# Designing a minibinder for a Sulfitobacter SnoaL-like domain-containing protein

The target is a SnoaL-like domain-containing protein from Sulfitobacter.

Target sequence: MQPEFEKASDVSEYLLNRTGVALMQGDFESFAPCFILPQHIETFEGRCYVTDRETLHQIFRAVRENYRQRGVTRVVRHCVQAEFKSKNRVEALHEARVYRGDDLLQPPYRTFSWLERREEEGWKVAYSLYAITQAEDHINALLSATAPKRGPSPSH

Starting binder: MSGIEWAAIVESALPPGVVVPAMPDPDDDEAYDAVVERLAALVPPDSGYSPERLRRALERLRERRRR

A model of the two together, with the target as the first chain:
């Protein structure tokens, strides 16, 4: 169920909570409906065109593997700024901190998103730009689906 | 017009206290290029972030806003 929101920041916080919990629990079935597909996700290093649910799942797994390898125990995110662009569109900026216990594992980083309200499905993420300046393996996980696809050639 | 994405990119790349200019008209090549080059010159040398990364991010934003 998608609640009604008075403030644009509440739309952002709602999606941050749902996506964050699902990601940390490894719950792709709760994670995937929070996103509109297809969409681009971007970093300063490049972008990935996420065409379908399977591509999103690949990125989900890559980000979770990055977290596992680094011993991430929690990711804290909060909305820094948000505004309605229409009744059905929010542009939002959030800041994220990635921890192992009390140790911050990378500089805090900001993510810009636009969020769209789908009539019967509620608010979803339609685009994100991750402004990560350090953490190459994190960036590589976010871009993990940008590799050129192999043609129909058999494996060699 | 919203400047949140422009500000997110520029503020993430530049030190605190740098005045972030308004996003130039994305259809005005000369104005846009001039601001991009001015901002790129302010990128600190002490991180994994570079003027070229800022330039590419701002060019991708420009292309999105031209449509």
């Amino acid at each position: 169920m998608q609640p009604e929101f008075e403030k644009a920041s509440d739309v952002s916080e709602y999606l941050l909570n749902r996506t964050g919990v699902a990601l940390m629990q490894g719950d792709f079935e709760s994670f995937a409906p929070c996103f509109i597909l297809p969409q681009h996700i971007e970093t300063f290093e490049g972008r990935c065109y996420v065409t379908d649910r399977e591509t999103l799942h690949q990125i989900f797994r890559a980000v979770r593997e990055n977290y596992r390898q680094r011993g991430v125990t929690r990711v804290v995110r909060h909305c820094v700024q948000a505004e309605f662009k229409s009744k059905n569109r929010v542009e939002a900026l959030h800041e994220a901190r990635v921890y192992r216990g009390d140790d911050l594992l990378q500089p805090p980083y900001r993510t810009f998103s636009w969020l769209e309200r789908r009539e019967e499905e509620g608010w979803k993420v339609a685009y994100s730009l991750y402004a990560i300046t350090q953490a190459e393996d994190h960036i590589n996980a976010l871009l993990s689906a940008t590799a050129p696809k192999r043609g129909p050639s058999p494996s060699h | 017009m919203s400047g949140i994405e422009w500000a997110a990119i520029v503020e993430s790349a530049l030190p605190p206290g740098v005045v972030v200019p308004a996003m130039p008209d994305p259809d005005d090549d000369e104005a846009y290029d001039a601001v991009v080059e001015r901002l790129a010159a302010l990128v600190p040398p002490d991180s994994g972030y570079s003027p070229e990364r800022l330039r590419r991010a701002l060019e991708r934003l420009r292309e999105r806003r031209r449509r």

Every structure and outcome here comes from computational prediction, and no binding has been measured.

## The binder's first helix

Q: What does Glu5→Ile, in the binder's first helix, do to the starting design?

A: It underperforms in silico. The mutation trades a negative charge for a hydrophobic branch, but neither version has a reliable placement on the target, so contacts cannot explain the result. The starting design remains the reference, meaning the best design so far.

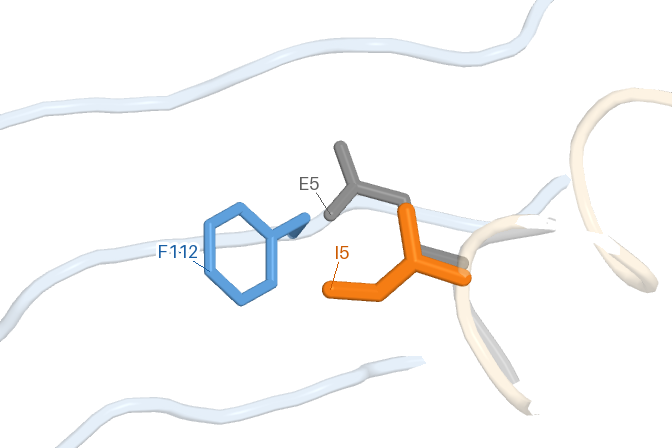
Glu5→Ile near target Phe112, with the old binder overlaid on the new pose; close-ups show the old side chain in gray, the new in orange and target residues in blue. Dashes in these pictures mark polar contacts in a single prediction; the discussion ignores those that don't recur across predictions.

Q: How do Ile4→Leu, Glu5→Gly and Ile9→Lys fare together?

A: The combination is predicted to be damaging and is dropped. Glycine tends to weaken helices, and lysine replaces a hydrophobic side chain with a charged one. The binder's position stays uncertain, however, and no single mutation can be blamed.

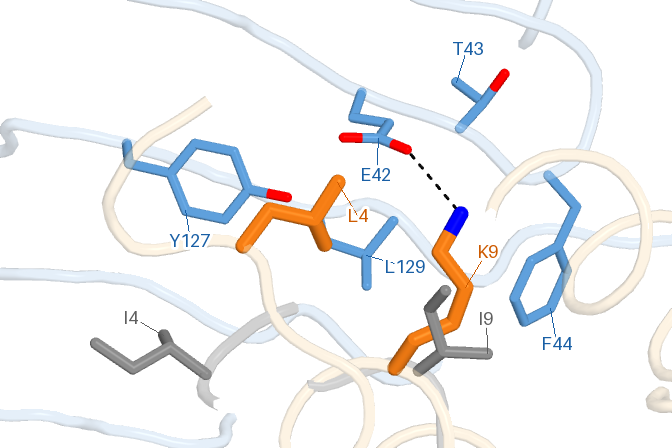
Ile4→Leu and Ile9→Lys with target Glu42, Phe44, Tyr127 and Leu129, the old binder overlaid on the new pose.

Q: What about Ala8→Ser in the same helix?

A: This trial underperforms the reference in silico. Serine is more polar and less helix-friendly than alanine, but there is no dependable interface in which to judge it. Ala8 stays.

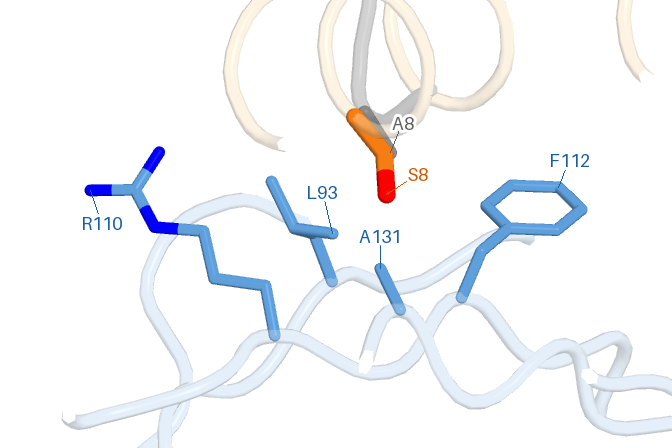
Ala8→Ser with target Leu93, Arg110, Phe112 and Ala131.

Q: One turn further along, what comes of Ser12→Asp?

A: The mutation is predicted to be damaging, so Ser12 is kept. It adds bulk and negative charge, and the model still cannot place the binder with confidence.

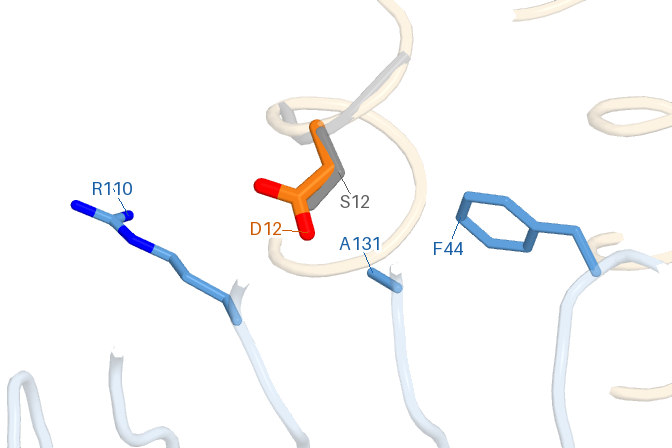
Ser12→Asp with target Phe44, Arg110 and Ala131.

Q: How does Ile4→Asp compare with the reference?

A: It underperforms in silico and is discarded. A hydrophobic side chain near the start of the helix becomes acidic, with no trustworthy contacts before or after.

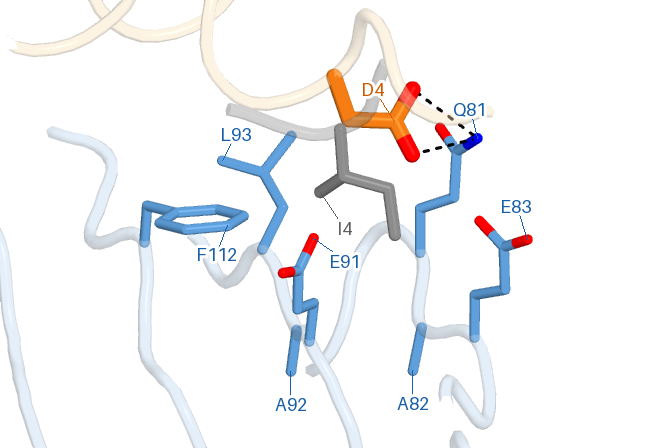
Ile4→Asp with target Gln81, Glu83, Glu91, Leu93 and Phe112.

## The binder's loop and first helix

Q: What happens when Ile9→Val and Ser12→Asp are combined with Val43→Ile in the loop?

A: The three together are predicted to be damaging. Adding two conservative hydrophobic swaps to Asp12 leaves the binding mode unresolved, and the starting design is still the reference.

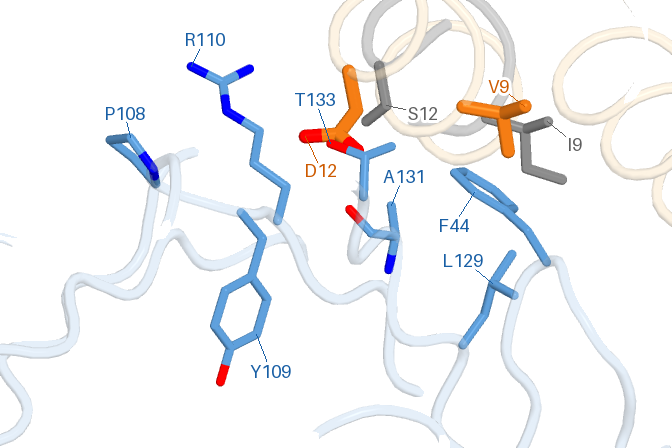
Ser12→Asp and Ile9→Val with target Phe44, Arg110, Leu129 and Ala131.

Q: What is the effect of Gly48→Tyr in the loop?

A: In silico, it underperforms. An aromatic ring replaces the most flexible residue, but no convincing complex emerges to show why that matters. The mutation is set aside.

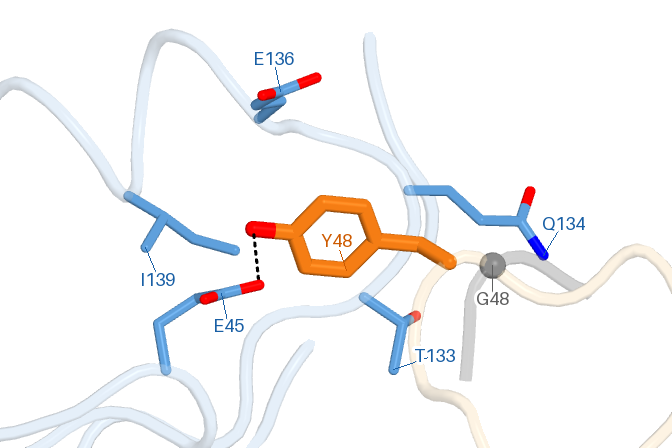
Gly48→Tyr with target Glu45, Thr133, Gln134 and Glu136.

Q: And Tyr49→Arg at the next position?

A: This mutation outperforms the reference in silico and is carried forward. The binder now has a credible pose, in which Arg49 rests against target Thr133. A long, flexible side chain may help it settle beside this target loop, though that contact alone hardly explains the change.

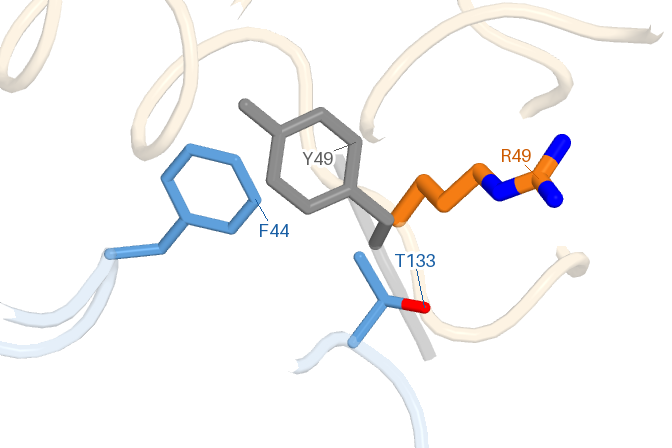
Tyr49→Arg with target Phe44 and Thr133.

## Around target Phe44 and Phe112

Q: How does the design respond to Ser12→Asn in the first helix?

A: The mutation is predicted to be severely damaging and is dropped. Binder Ser12 sits against target Phe44, whereas the Asn12 version has no reliable pose. Aspartate also fared worse here, which suggests that a larger polar group fits poorly beside the ring.

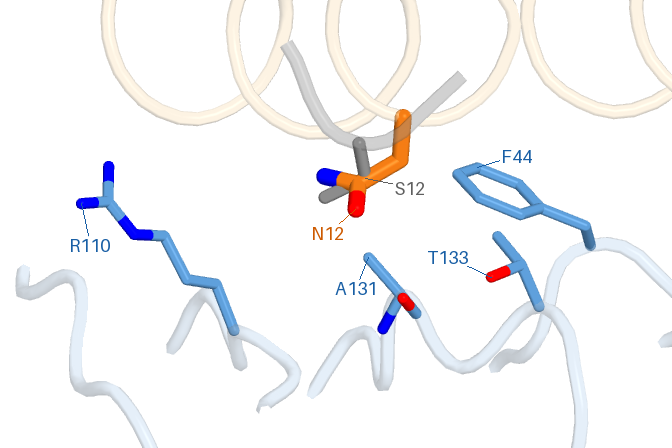
Ser12→Asn with target Phe44, Arg110, Ala131 and Thr133.

Q: What does Ala8→Phe do in that helix?

A: It outperforms the reference in silico by a wide margin and is kept. Binder Ala8 reaches only target Leu93, while Phe8 lies against Leu93, Arg110, Thr111, Phe112, Leu129 and Ala131. The ring probably fills a largely hydrophobic patch that alanine or serine is too small to cover.

Elsewhere, binder Glu11 loses its salt bridge to target Arg110, and binder Arg49 leaves target Thr133. Binder Arg60 comes to lie against target Arg47 despite their shared charge. The new packing appears to outweigh these costs.

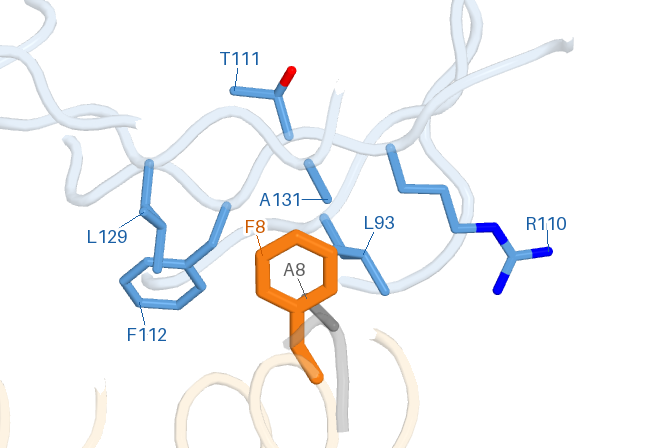
Ala8→Phe with target Leu93, Arg110, Thr111, Phe112, Leu129 and Ala131.

Q: What follows from Arg53→Glu in the binder's third helix?

A: The charge reversal is predicted to be advantageous and joins the reference. Arg53 touches target Phe44 and forms a salt bridge with Glu45. Glu53 still touches Phe44 but puts a negative charge near Glu45, so its own contacts do not explain the gain. The benefit may come from binder Arg49, which now hydrogen bonds to the backbone of target Ala131 and Ile132.

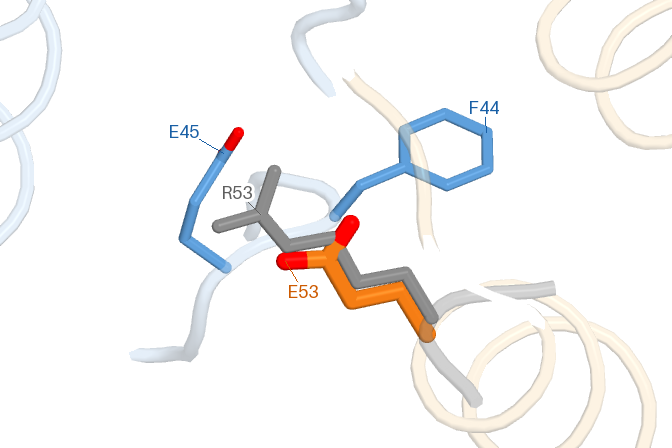
Arg53→Glu with target Phe44 and Glu45.

Q: What does Ile4→Leu do on its own?

A: It is predicted to be tolerated, with essentially no change, and Ile4 stays. Both side chains meet target Gln81 and Phe112, and leucine trades contacts with Ala82 and Glu83 for Glu91 and Ala92. Either hydrophobic shape seems to cover these strands adequately.

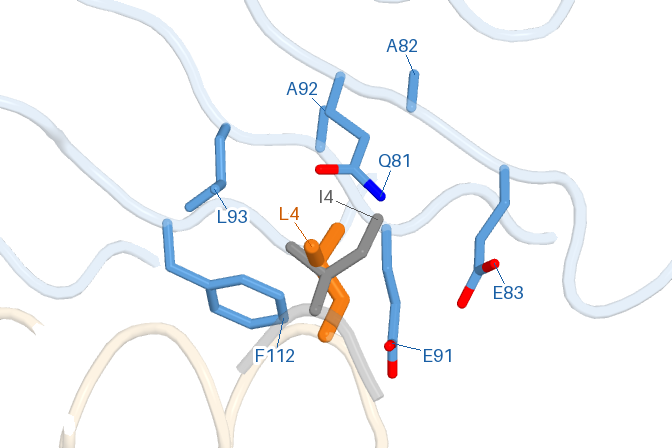
Ile4→Leu with target Gln81, Ala82, Glu83, Glu91, Ala92 and Phe112.

Q: How does Ala7→Val in the first helix fare alongside Gly48→Ser and Arg49→Tyr in the loop?

A: The set outperforms the reference in silico, and all three are carried forward. Binder position 7 has no consistent target contact either way, while Ser48 gains one with target Thr133. Tyr49 gives up arginine's salt bridge to target Glu45 and its hydrogen bond to the Ala131 backbone. It keeps the Phe44 contact and the bond to the Ile132 backbone, and packs against Ala131.

Closer packing along the loop may be responsible, but no single mutation can take the credit. Tyrosine was the starting residue at position 49, so its value may depend on the rest of the binder.

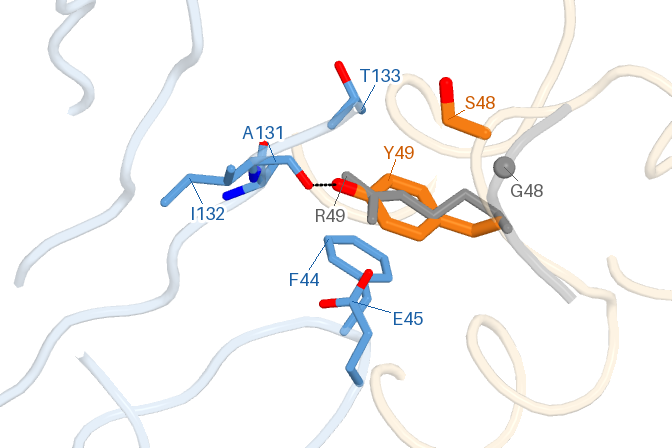
Arg49→Tyr and Gly48→Ser with target Phe44, Glu45, Ala131, Ile132 and Thr133.

## The binder's helices and the target's strands

Q: What is the result of Glu5→Arg in the first helix?

A: It underperforms badly in silico and is discarded. Binder Glu5 lies against target Phe112, and with arginine the whole pose becomes uncertain. No salt bridge is seen for Glu5, so the contacts leave the size of the loss unexplained.

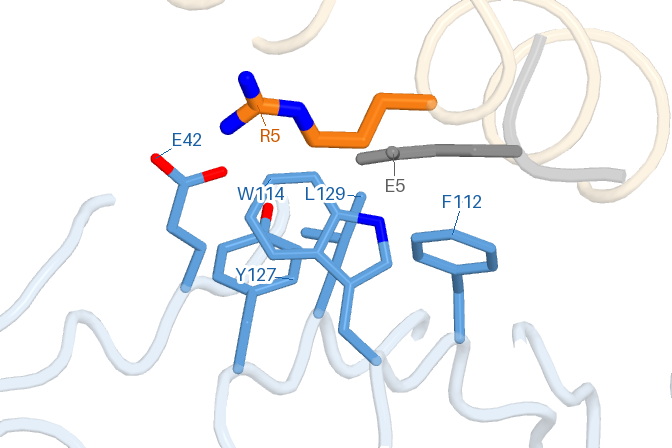
Glu5→Arg with target Glu42, Phe112, Trp114, Tyr127 and Leu129.

Q: What about Arg65→Lys, near the end of the third helix?

A: The swap is predicted to be tolerated, and the reference is unchanged. Like arginine, lysine forms a salt bridge with target Glu91 while sitting near the positive Arg89. That shared pattern probably accounts for the similar outcome.

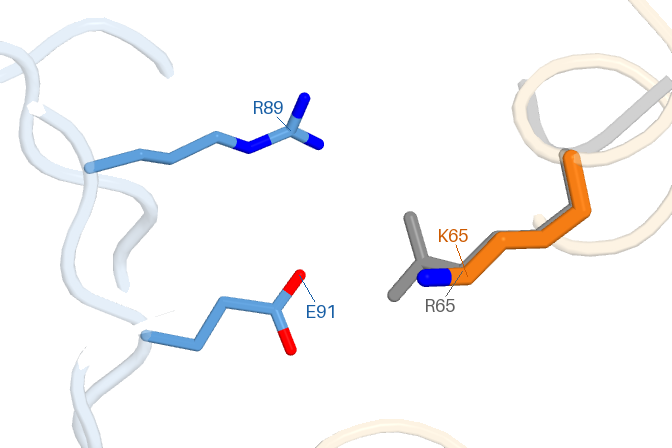
Arg65→Lys with target Arg89 and Glu91.

Q: How do Glu53→Thr, Arg64→Tyr and Arg65→Asp, all in the third helix, fare together?

A: They are predicted to be highly damaging, and none is kept. Thr53 retains the contact with target Phe44 and adds Thr133. Binder Arg64 forms a salt bridge with target Glu42, packs against Trp114 and Tyr127, and hydrogen bonds to Tyr127. Tyr64 only touches and hydrogen bonds to Glu42.

Asp65 loses the bridge to target Glu91, and binder Ile4 slips off target Glu83. Losing Arg64's network is a plausible cause, but this trial cannot separate the mutations.

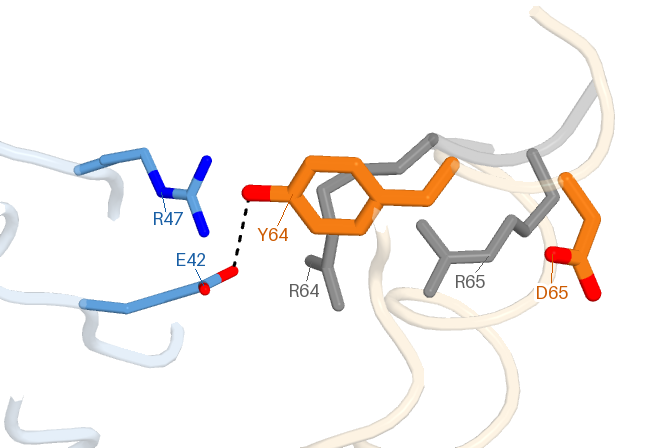
Arg64→Tyr and Arg65→Asp with target Glu42 and Arg47, the old binder overlaid on the new pose.

Q: What does Arg65→Gln do by itself?

A: It is predicted to be tolerated, bringing no clear gain, so Arg65 stays. Glutamine makes no lasting target contact, losing both the attraction to target Glu91 and the repulsion from Arg89, which may roughly cancel. Binder Glu5 also gains a hydrogen bond to target Tyr127. The salt bridge at position 65 therefore looks dispensable.

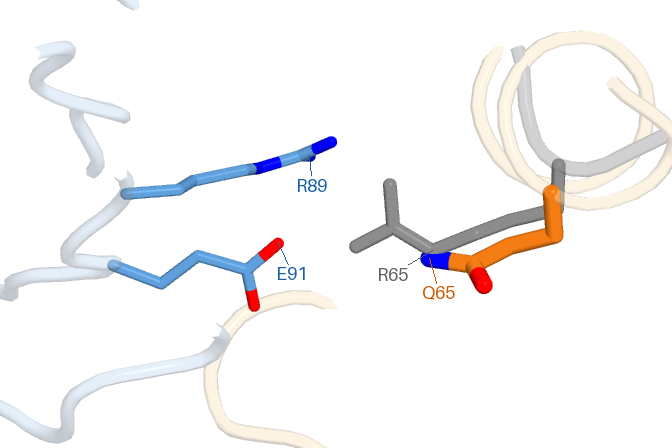
Arg65→Gln with target Arg89 and Glu91.

Q: What happens with Glu5→Lys in the first helix?

A: The design falls far below the reference in silico, and Glu5 is retained. As with arginine, a defined complex with Glu5 against target Phe112 gives way to an uncertain one. A long, positive side chain seems ill-suited here. Isoleucine also fared worse in the starting design, so glutamate itself may contribute something.

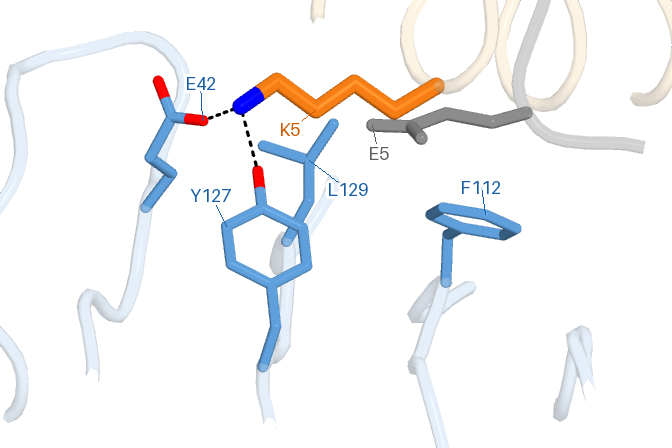
Glu5→Lys with target Glu42, Phe112, Tyr127 and Leu129.

## What this target wants from a binder

The best design carries Ala7→Val, Ala8→Phe, Gly48→Ser and Arg53→Glu, with Tyr49 restored. It far outperforms the starting design in silico and has a confidently predicted interface.

Final binder: MSGIEWVFIVESALPPGVVVPAMPDPDDDEAYDAVVERLAALVPPDSSYSPEELRRALERLRERRRR

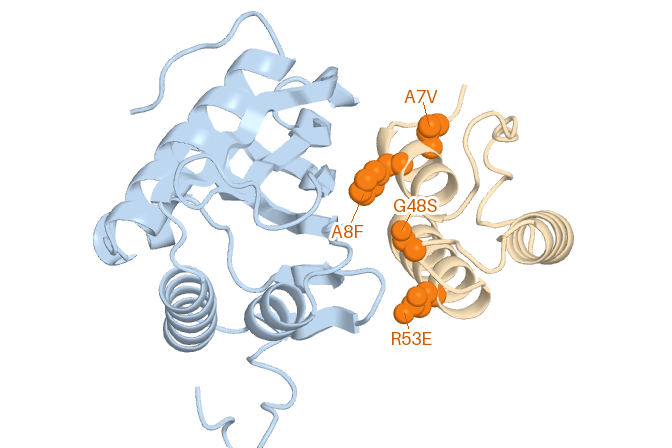
The final complex, with the target in pale blue, the binder in pale orange and side chains that differ from the start as orange spheres.

Above all, the predictions favor a large aromatic side chain at binder position 8, covering the patch around target Leu93, Phe112 and Leu129. Around it they favor isoleucine or leucine at position 4, glutamate at 5 and a small serine at 12. Binder Ile9 adds hydrophobic contact with target Phe44 and Leu129.

Target Phe44 also meets binder Tyr49, Glu53 and Ala57. The predictions favor glutamate over arginine at 53. They also favor Ser48 and Tyr49 along target Ala131 to Thr133, though only as a set with Val7. Binder Arg64 looks worth preserving for its links to target Glu42, Trp114 and Tyr127, although it was never changed alone. Position 65 accepts arginine, lysine or glutamine.

The predictions argue against a positive charge at binder position 5, asparagine or aspartate at 12, aspartate at 4, and Thr53, Tyr64 and Asp65 in combination. They also caution against judging a design by its salt bridges, since several are lost here while the predicted outcome holds or improves.